# Shaping a nanobody against a Helicobacter HP0268 domain-containing protein

The target, an HP0268 domain-containing protein from an unclassified Helicobacter, or possibly one domain of it: MELKLAKKELEDEQQTISLKEIQNQVETNGSATFYLDNDNPIKDIQKMRATLDKNLKSVHLNELRYGIDKNSFLYELHIINY

The starting nanobody (VHH): QVQLVESGGGLVQAGGSLRLSCAASGRTSSINSMGWFRQAPGKEREFVAAILLSPPLTYYADSVKGRFTISRDNAKNTVYLQMNSLKPEDTAVYYCAAIGRVPKSNSGRESLFYWGQGTQVTVSS

Predicted starting complex, target first:
Amino acid sequence: MELKLAKKELEDEQQTISLKEIQNQVETNGSATFYLDNDNPIKDIQKMRATLDKNLKSVHLNELRYGIDKNSFLYELHIINY
Amino acid sequence: QVQLVESGGGLVQAGGSLRLSCAASGRTSSINSMGWFRQAPGKEREFVAAILLSPPLTYYADSVKGRFTISRDNAKNTVYLQMNSLKPEDTAVYYCAAIGRVPKSNSGRESLFYWGQGTQVTVSS
């Protein structure tokens, strides 16, 4: 499963990260924070959350808003595996 | 809980520049982003620019890209809007805004918005 990373500029090329790479980084480093684009389908966000909750002890998914309209936000994924 | 104070507005000729400042005070540790909105007479308030605290990302409305730059002084909880190549269409009251994280018990309901009183920018031709 590929997830869209938050863009630094709105016109930047869309970069992605695999869910497997997220898990590997957390397992290797003990913790990690990722910022995901708002344009990830809600079904993919739900699958990501379910998979991470199964295998990791502290998974926090938040919305970071920067504007009033519906789509002016990023996902913040903060994970700790002790 | 958060107070925002804008400054730097004024009258300027087309093609000129202004720099707006917004200082945040109070319980600023809960803020995750700050930005600028504007409202011209008879129009709705519109987004201009925003900066996230972490990660340090910036966003701009299409109408100001390449002309306006948002920046932040981390030590002072202050954001700036550098406005270059100003046009009469940029005439508006400019509002500073801050968006706070809602505590986890309230997460998913609404983000808290804080607004300044606004500063007038007038661009004459």

The site combines target strand residues Y35, N62 to R65 and L74 with two target loop stretches, A6 to L10 and Y66 to I68. Numbering runs sequentially along each chain rather than by an antibody scheme, and residues belong to the nanobody unless marked as the target's.

Every structure and outcome here is a computed prediction, not a laboratory measurement. Each mutant is built on the running best and compared with it.

## CDR2 and its neighbours

Q: What do P55V and L57Q in CDR2 do?

A: They are predicted to destabilize the complex, so the starting design stays. P55 rests on target Y35 and L57 on target K7 and K8, whereas the mutant cannot be placed reliably. Glutamine may suit the lysines' hydrocarbon stems less well than leucine, though either edit could be responsible.

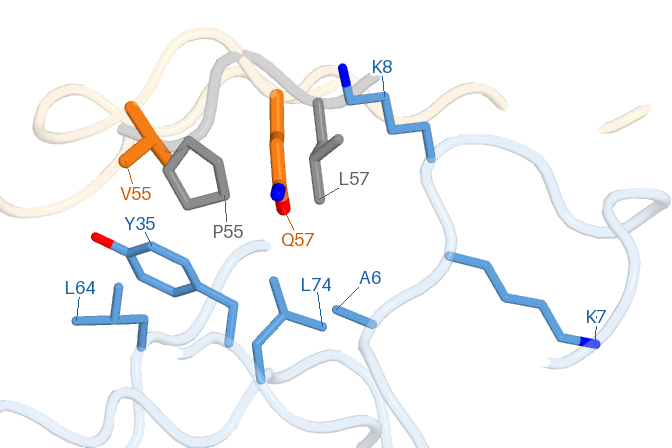
L57Q and P55V near target K7, K8 and Y35, with old side chains gray, new ones orange and target residues blue. Throughout, dashed lines are the polar contacts of just the one model drawn; some don't hold up in repeat predictions, and the text doesn't count them.

Q: How does S33L in CDR1 fare with L52I, T58K and Y59L in CDR2?

A: This mutant is a poorer predicted binder and is dropped. S33, L52 and Y59 all lie against target Y66, and no dependable pose emerges after the edits. Reshaping three neighbours of one ring may spoil its fit.

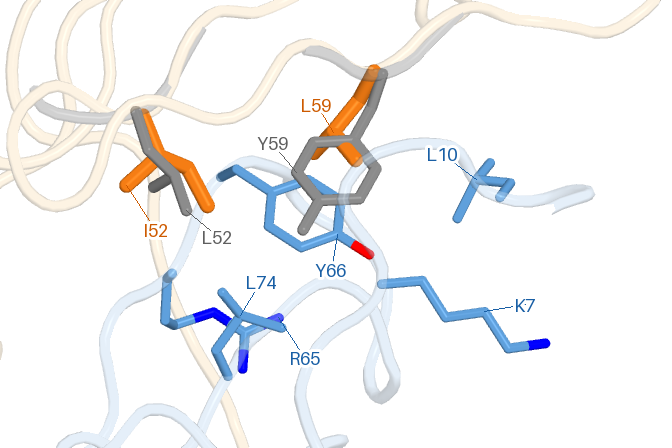
L52I and Y59L overlaid on the earlier pose, near target R65, Y66 and L74.

Q: What about T58R and Y59V in CDR2?

A: The pair is predicted to diminish binding and is not kept. Beforehand, T58 grazes target K8 and E9 while Y59 meets target Y66; afterwards, the pose is uncertain. Valine may be too short to replace the aromatic ring.

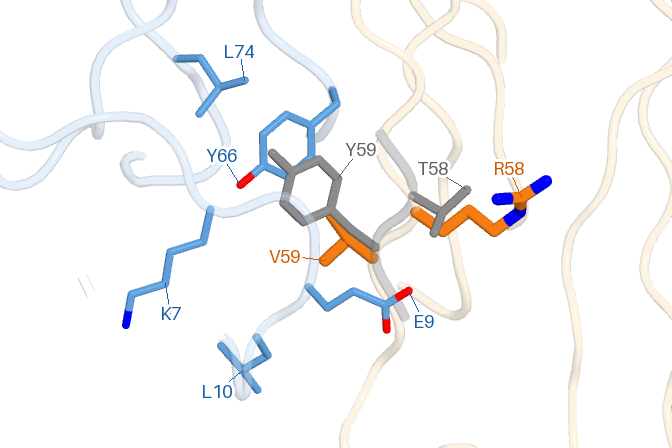
Y59V and T58R near target E9, Y66 and L74.

Q: What follows from I31T and N32Y in CDR1, with L52I and P55A in CDR2?

A: A better predicted binder results and becomes the running best. Y32 keeps the asparagine's hydrogen bond to the target R65 backbone and adds packing against target L64 and R65. Position 52 moves from target Y66 and L74 to target L64, A55 still meets target Y35, and position 31 remains without steady contact. The broad tyrosine ring plausibly helps, but its effect is not isolated.

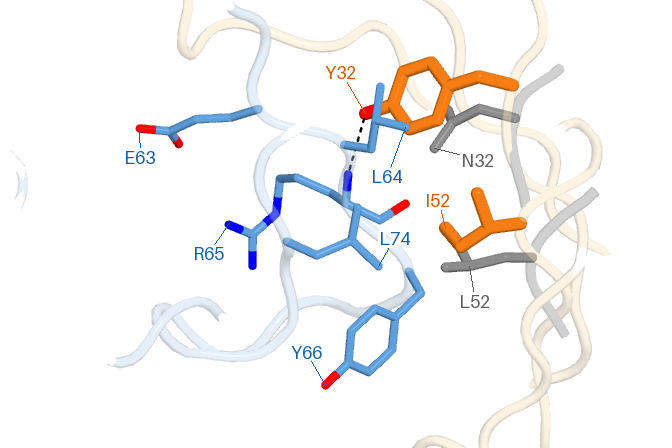
L52I and N32Y beside target L64, R65, Y66 and L74.

## Contacts around target Y35 and R65

Q: What happens with L57D in CDR2 and R109K in CDR3?

A: Predicted binding falls sharply, and both edits are set aside. L57 lies against target K8 and Y35, and R109 forms a salt bridge with target E63. The mutant has no trustworthy pose, perhaps because aspartate is costly to bury against an aromatic ring.

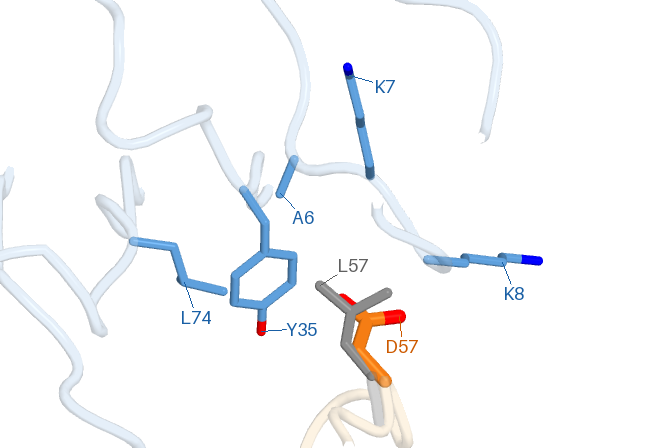
L57D overlaid on the earlier pose, near target K8 and Y35.

Q: And L57I in CDR2, with R109K and S111T in CDR3?

A: These are predicted to stabilize the complex, and all three carry forward. I57 keeps the contact with target Y35, though not target K8, and T111 settles against target R65, which serine only brushed. K109 loses the salt bridge to target E63, and R101 loses one to target E76. Since both mutants contain R109K, the contrast points to a hydrophobic position 57, the threonine, or both.

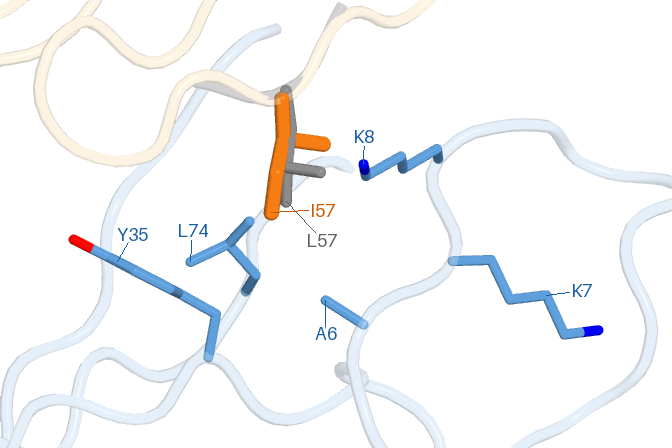
L57I near target K7, K8 and Y35.

Q: How do S33A in CDR1 and L112K in CDR3 affect the design?

A: They are predicted to boost binding and join the running best. A33 gives up serine's hydrogen bond to the target R65 backbone, and position 112 has no steady contact before or after, so local contacts do not explain the gain. Elsewhere some packing is lost, but framework F37 reaches target G67, I52 shifts to target L74, and T58 forms a backbone-to-backbone hydrogen bond with target K8. The nanobody may be seated more favorably.

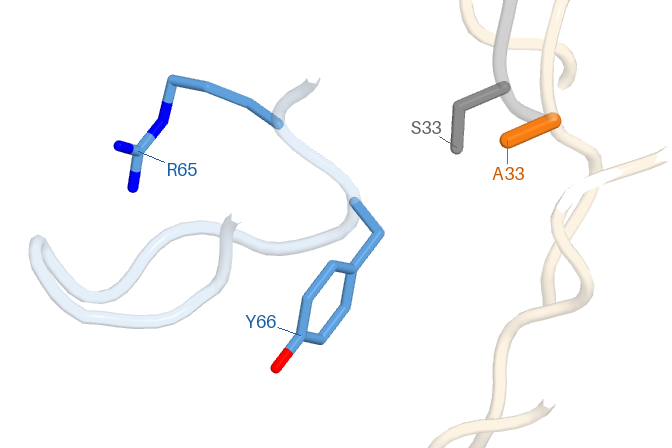
S33A beside target R65 and Y66.

Q: What comes of Y32T in CDR1, with S54A and A55V in CDR2?

A: The mutant is a far poorer predicted binder and is discarded. T32 still touches target L64 but loses tyrosine's packing and hydrogen bond with target R65. A54 cannot make serine's hydrogen bond to target Y35, and although V55 stays on that ring, I57 leaves it. New contacts elsewhere with target R65 and Y66 apparently do not compensate.

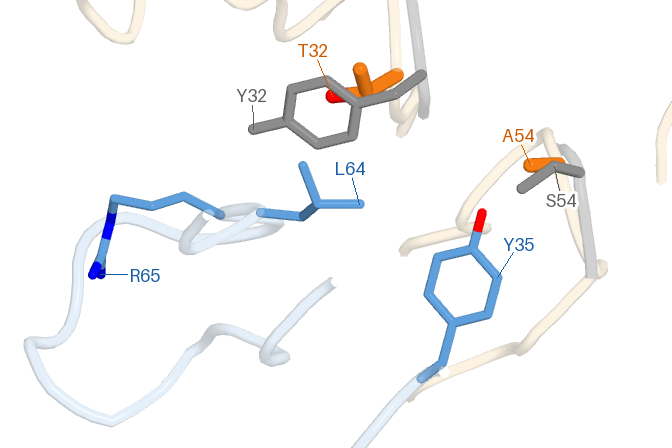
Y32T and S54A with target Y35, L64 and R65.

Q: Where does Y32F in CDR1 lead, alongside A55L and T58V in CDR2?

A: The combination is predicted to destabilize the complex greatly and is rejected. In the running best, Y32 hydrogen-bonds to the backbone of target R65, T58 to that of target K8, and A55 meets target Y35. The edits remove two hydroxyls and add bulk at 55. Any of these could matter, and there is no reliable pose to distinguish them.

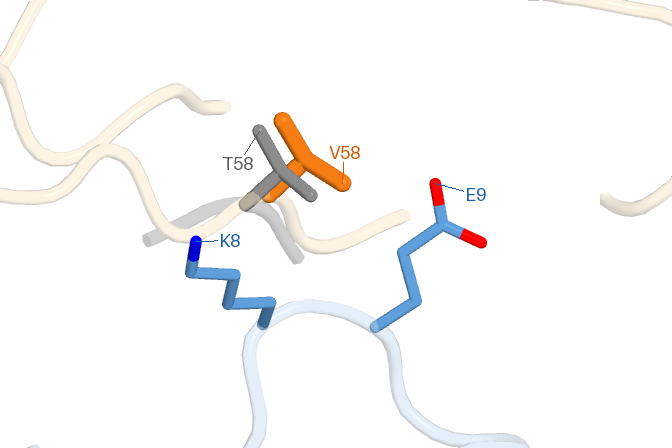
T58V next to target K8 and E9.

## CDR2 and CDR3 around target Y66

Q: What is the effect of I52V, A55S and I57N in CDR2, plus I99V in CDR3?

A: Binding is predicted to diminish greatly, so the running best stands. V52 trades target L74 for target Y66, which the shortened V99 now only skims. S55 stays on target Y35, while N57 leaves it, despite gaining a hydrogen bond to the target K7 backbone. Losing three isoleucines probably thins the hydrophobic packing.

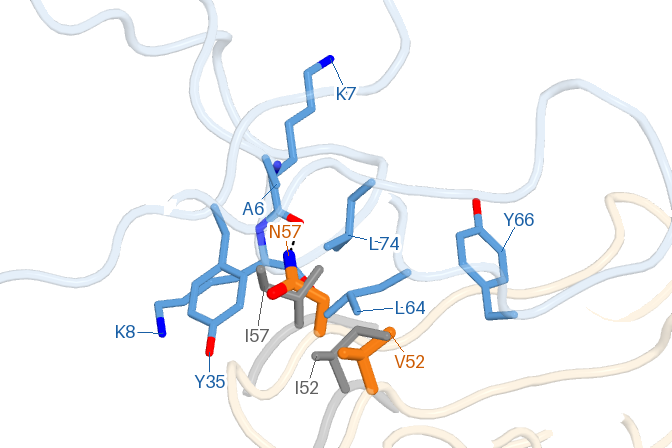
I57N and I52V among target K7, Y35, Y66 and L74.

Q: How about Y59F in CDR2, with T111I and F113P in CDR3?

A: This is a much poorer predicted binder and goes no further. Y59 lies against target Y66 and L74, while T111 and F113 lightly touch target R65 and G67, respectively. The mutant's placement is unresolved. Proline might distort CDR3, but the two lost hydroxyls could also matter.

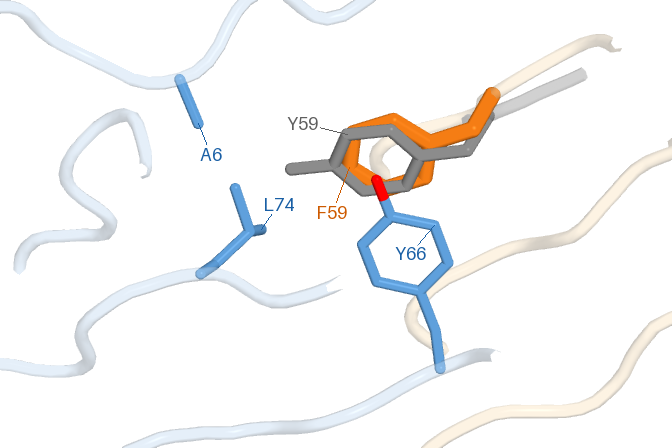
Y59F near target A6, Y66 and L74.

Q: What do Y32R in CDR1 and I99V in CDR3 do together?

A: They are predicted to destabilize the complex, and neither is retained. R32 keeps target L64 and gains a salt bridge to target E76, but gives up tyrosine's hold on target R65. V99 keeps target Y66 and adds target R65, while T58 loses its hydrogen bonds to target K8. The new charge pair seems a poor exchange for those bonds to the target backbone.

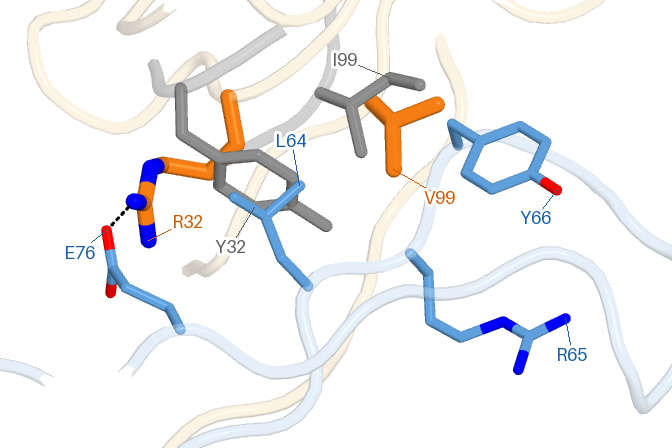
Y32R and I99V with target L64, R65, Y66 and E76.

## The CDR2 turn and the target strands

Q: What happens when CDR2 takes S54K and P56G?

A: The pair is predicted to boost binding, giving a new running best. K54 gives up serine's hydrogen bond and only grazes target Y35, while position 56 stays in slight contact with target K8. These contacts do not explain the gain; glycine may let the turn relax.

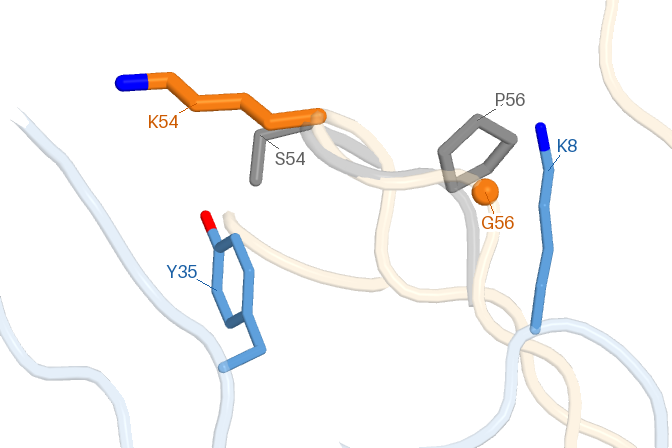
S54K and P56G near target K8 and Y35.

Q: How do I52M in CDR2 and R101N in CDR3 fare?

A: Predicted binding drops steeply, and the edits are left behind. M52 keeps target L74 and adds target L64, though I57 loses target A6. R101 hydrogen-bonds to target N62 and lies along target N62 and L64, whereas N101 scarcely reaches target E63 and L64. Arginine's lost reach is a plausible cause, although methionine may contribute.

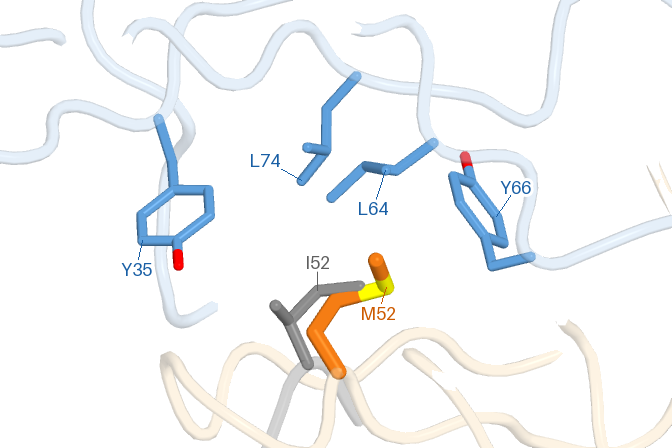
I52M among target Y35, L64, Y66 and L74.

Q: What about A55D in CDR2 and I99W in CDR3?

A: The complex is predicted to be far less stable, so neither edit stays. A55 sits on target Y35 and I99 on target Y66, but the mutant finds no convincing pose. A charge against one ring, or crowding against the other, could be responsible.

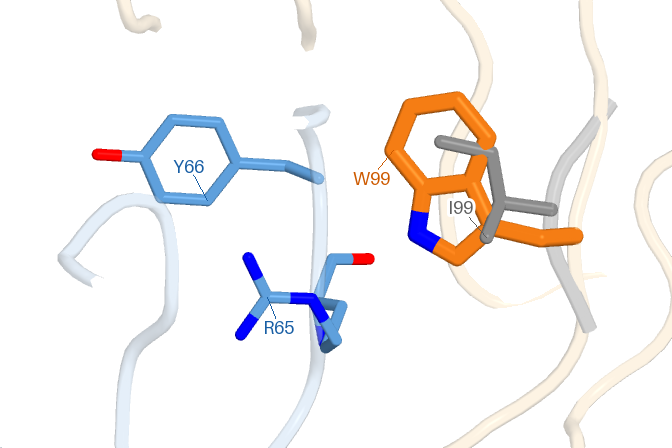
I99W overlaid on the earlier pose, beside target R65 and Y66.

Q: What do Y59F in CDR2 and T111I in CDR3 do with F113 unchanged?

A: They make a far poorer predicted binder, which is dropped. F59 keeps target Y66 and adds target L74, and position 111 shifts its faint contact from target R65 to target E63. Elsewhere, F37 loses target G67 and R101 loses target L64. These modest shifts hardly explain so large a loss, but the pair is unfavorable even without F113P.

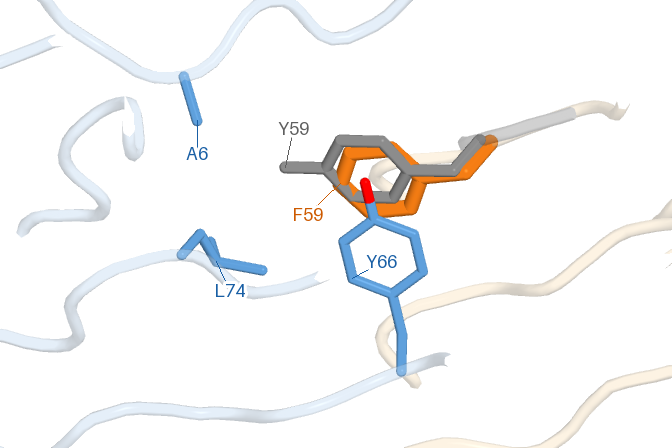
Y59F beside target A6, Y66 and L74.

## The whole interface

The overall best design is the mutant that adds S54K and P56G: QVQLVESGGGLVQAGGSLRLSCAASGRTSSTYAMGWFRQAPGKEREFVAAIILKAGITYYADSVKGRFTISRDNAKNTVYLQMNSLKPEDTAVYYCAAIGRVPKSNSGKETKFYWGQGTQVTVSS

It carries I31T, N32Y, S33A, L52I, S54K, P55A, P56G, L57I, R109K, S111T and L112K. It is a far better predicted binder than the start, with a confidently modelled interface.

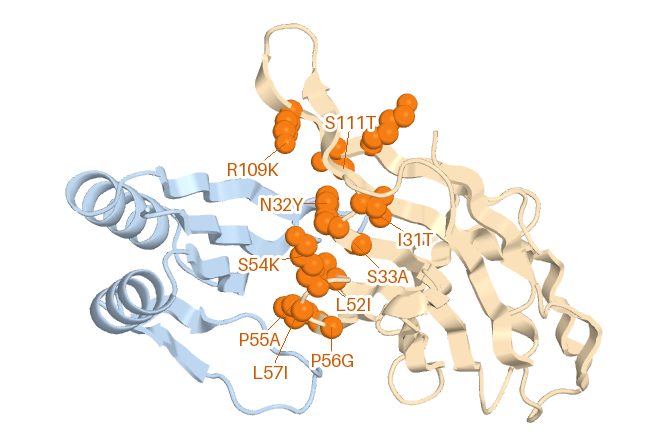
The final complex, with the target pale blue, the nanobody pale orange and side chains that differ from the start as orange spheres.

The predictions favor hydrophobic cover for the target's two tyrosines. F47, A50, Y59 and I99 surround target Y66, while a small A55 and a branched I57 meet target Y35. Nearby, I52 covers target L74 and F37 covers target G67 and I68. Favored polar anchors are tyrosine at 32 for the target R65 backbone, threonine at 58 for target K8 and E9, and a long arginine at 101 for target N62.

Because edits come in groups, the warnings are inferences. The predictions disfavor acidic residues at 55 or 57, polar replacements at 57, extra bulk at 55 or 99, and combinations that replace Y32, T58, Y59 or R101. Close packing and hydrogen bonds to the target backbone appear to matter more here than salt bridges.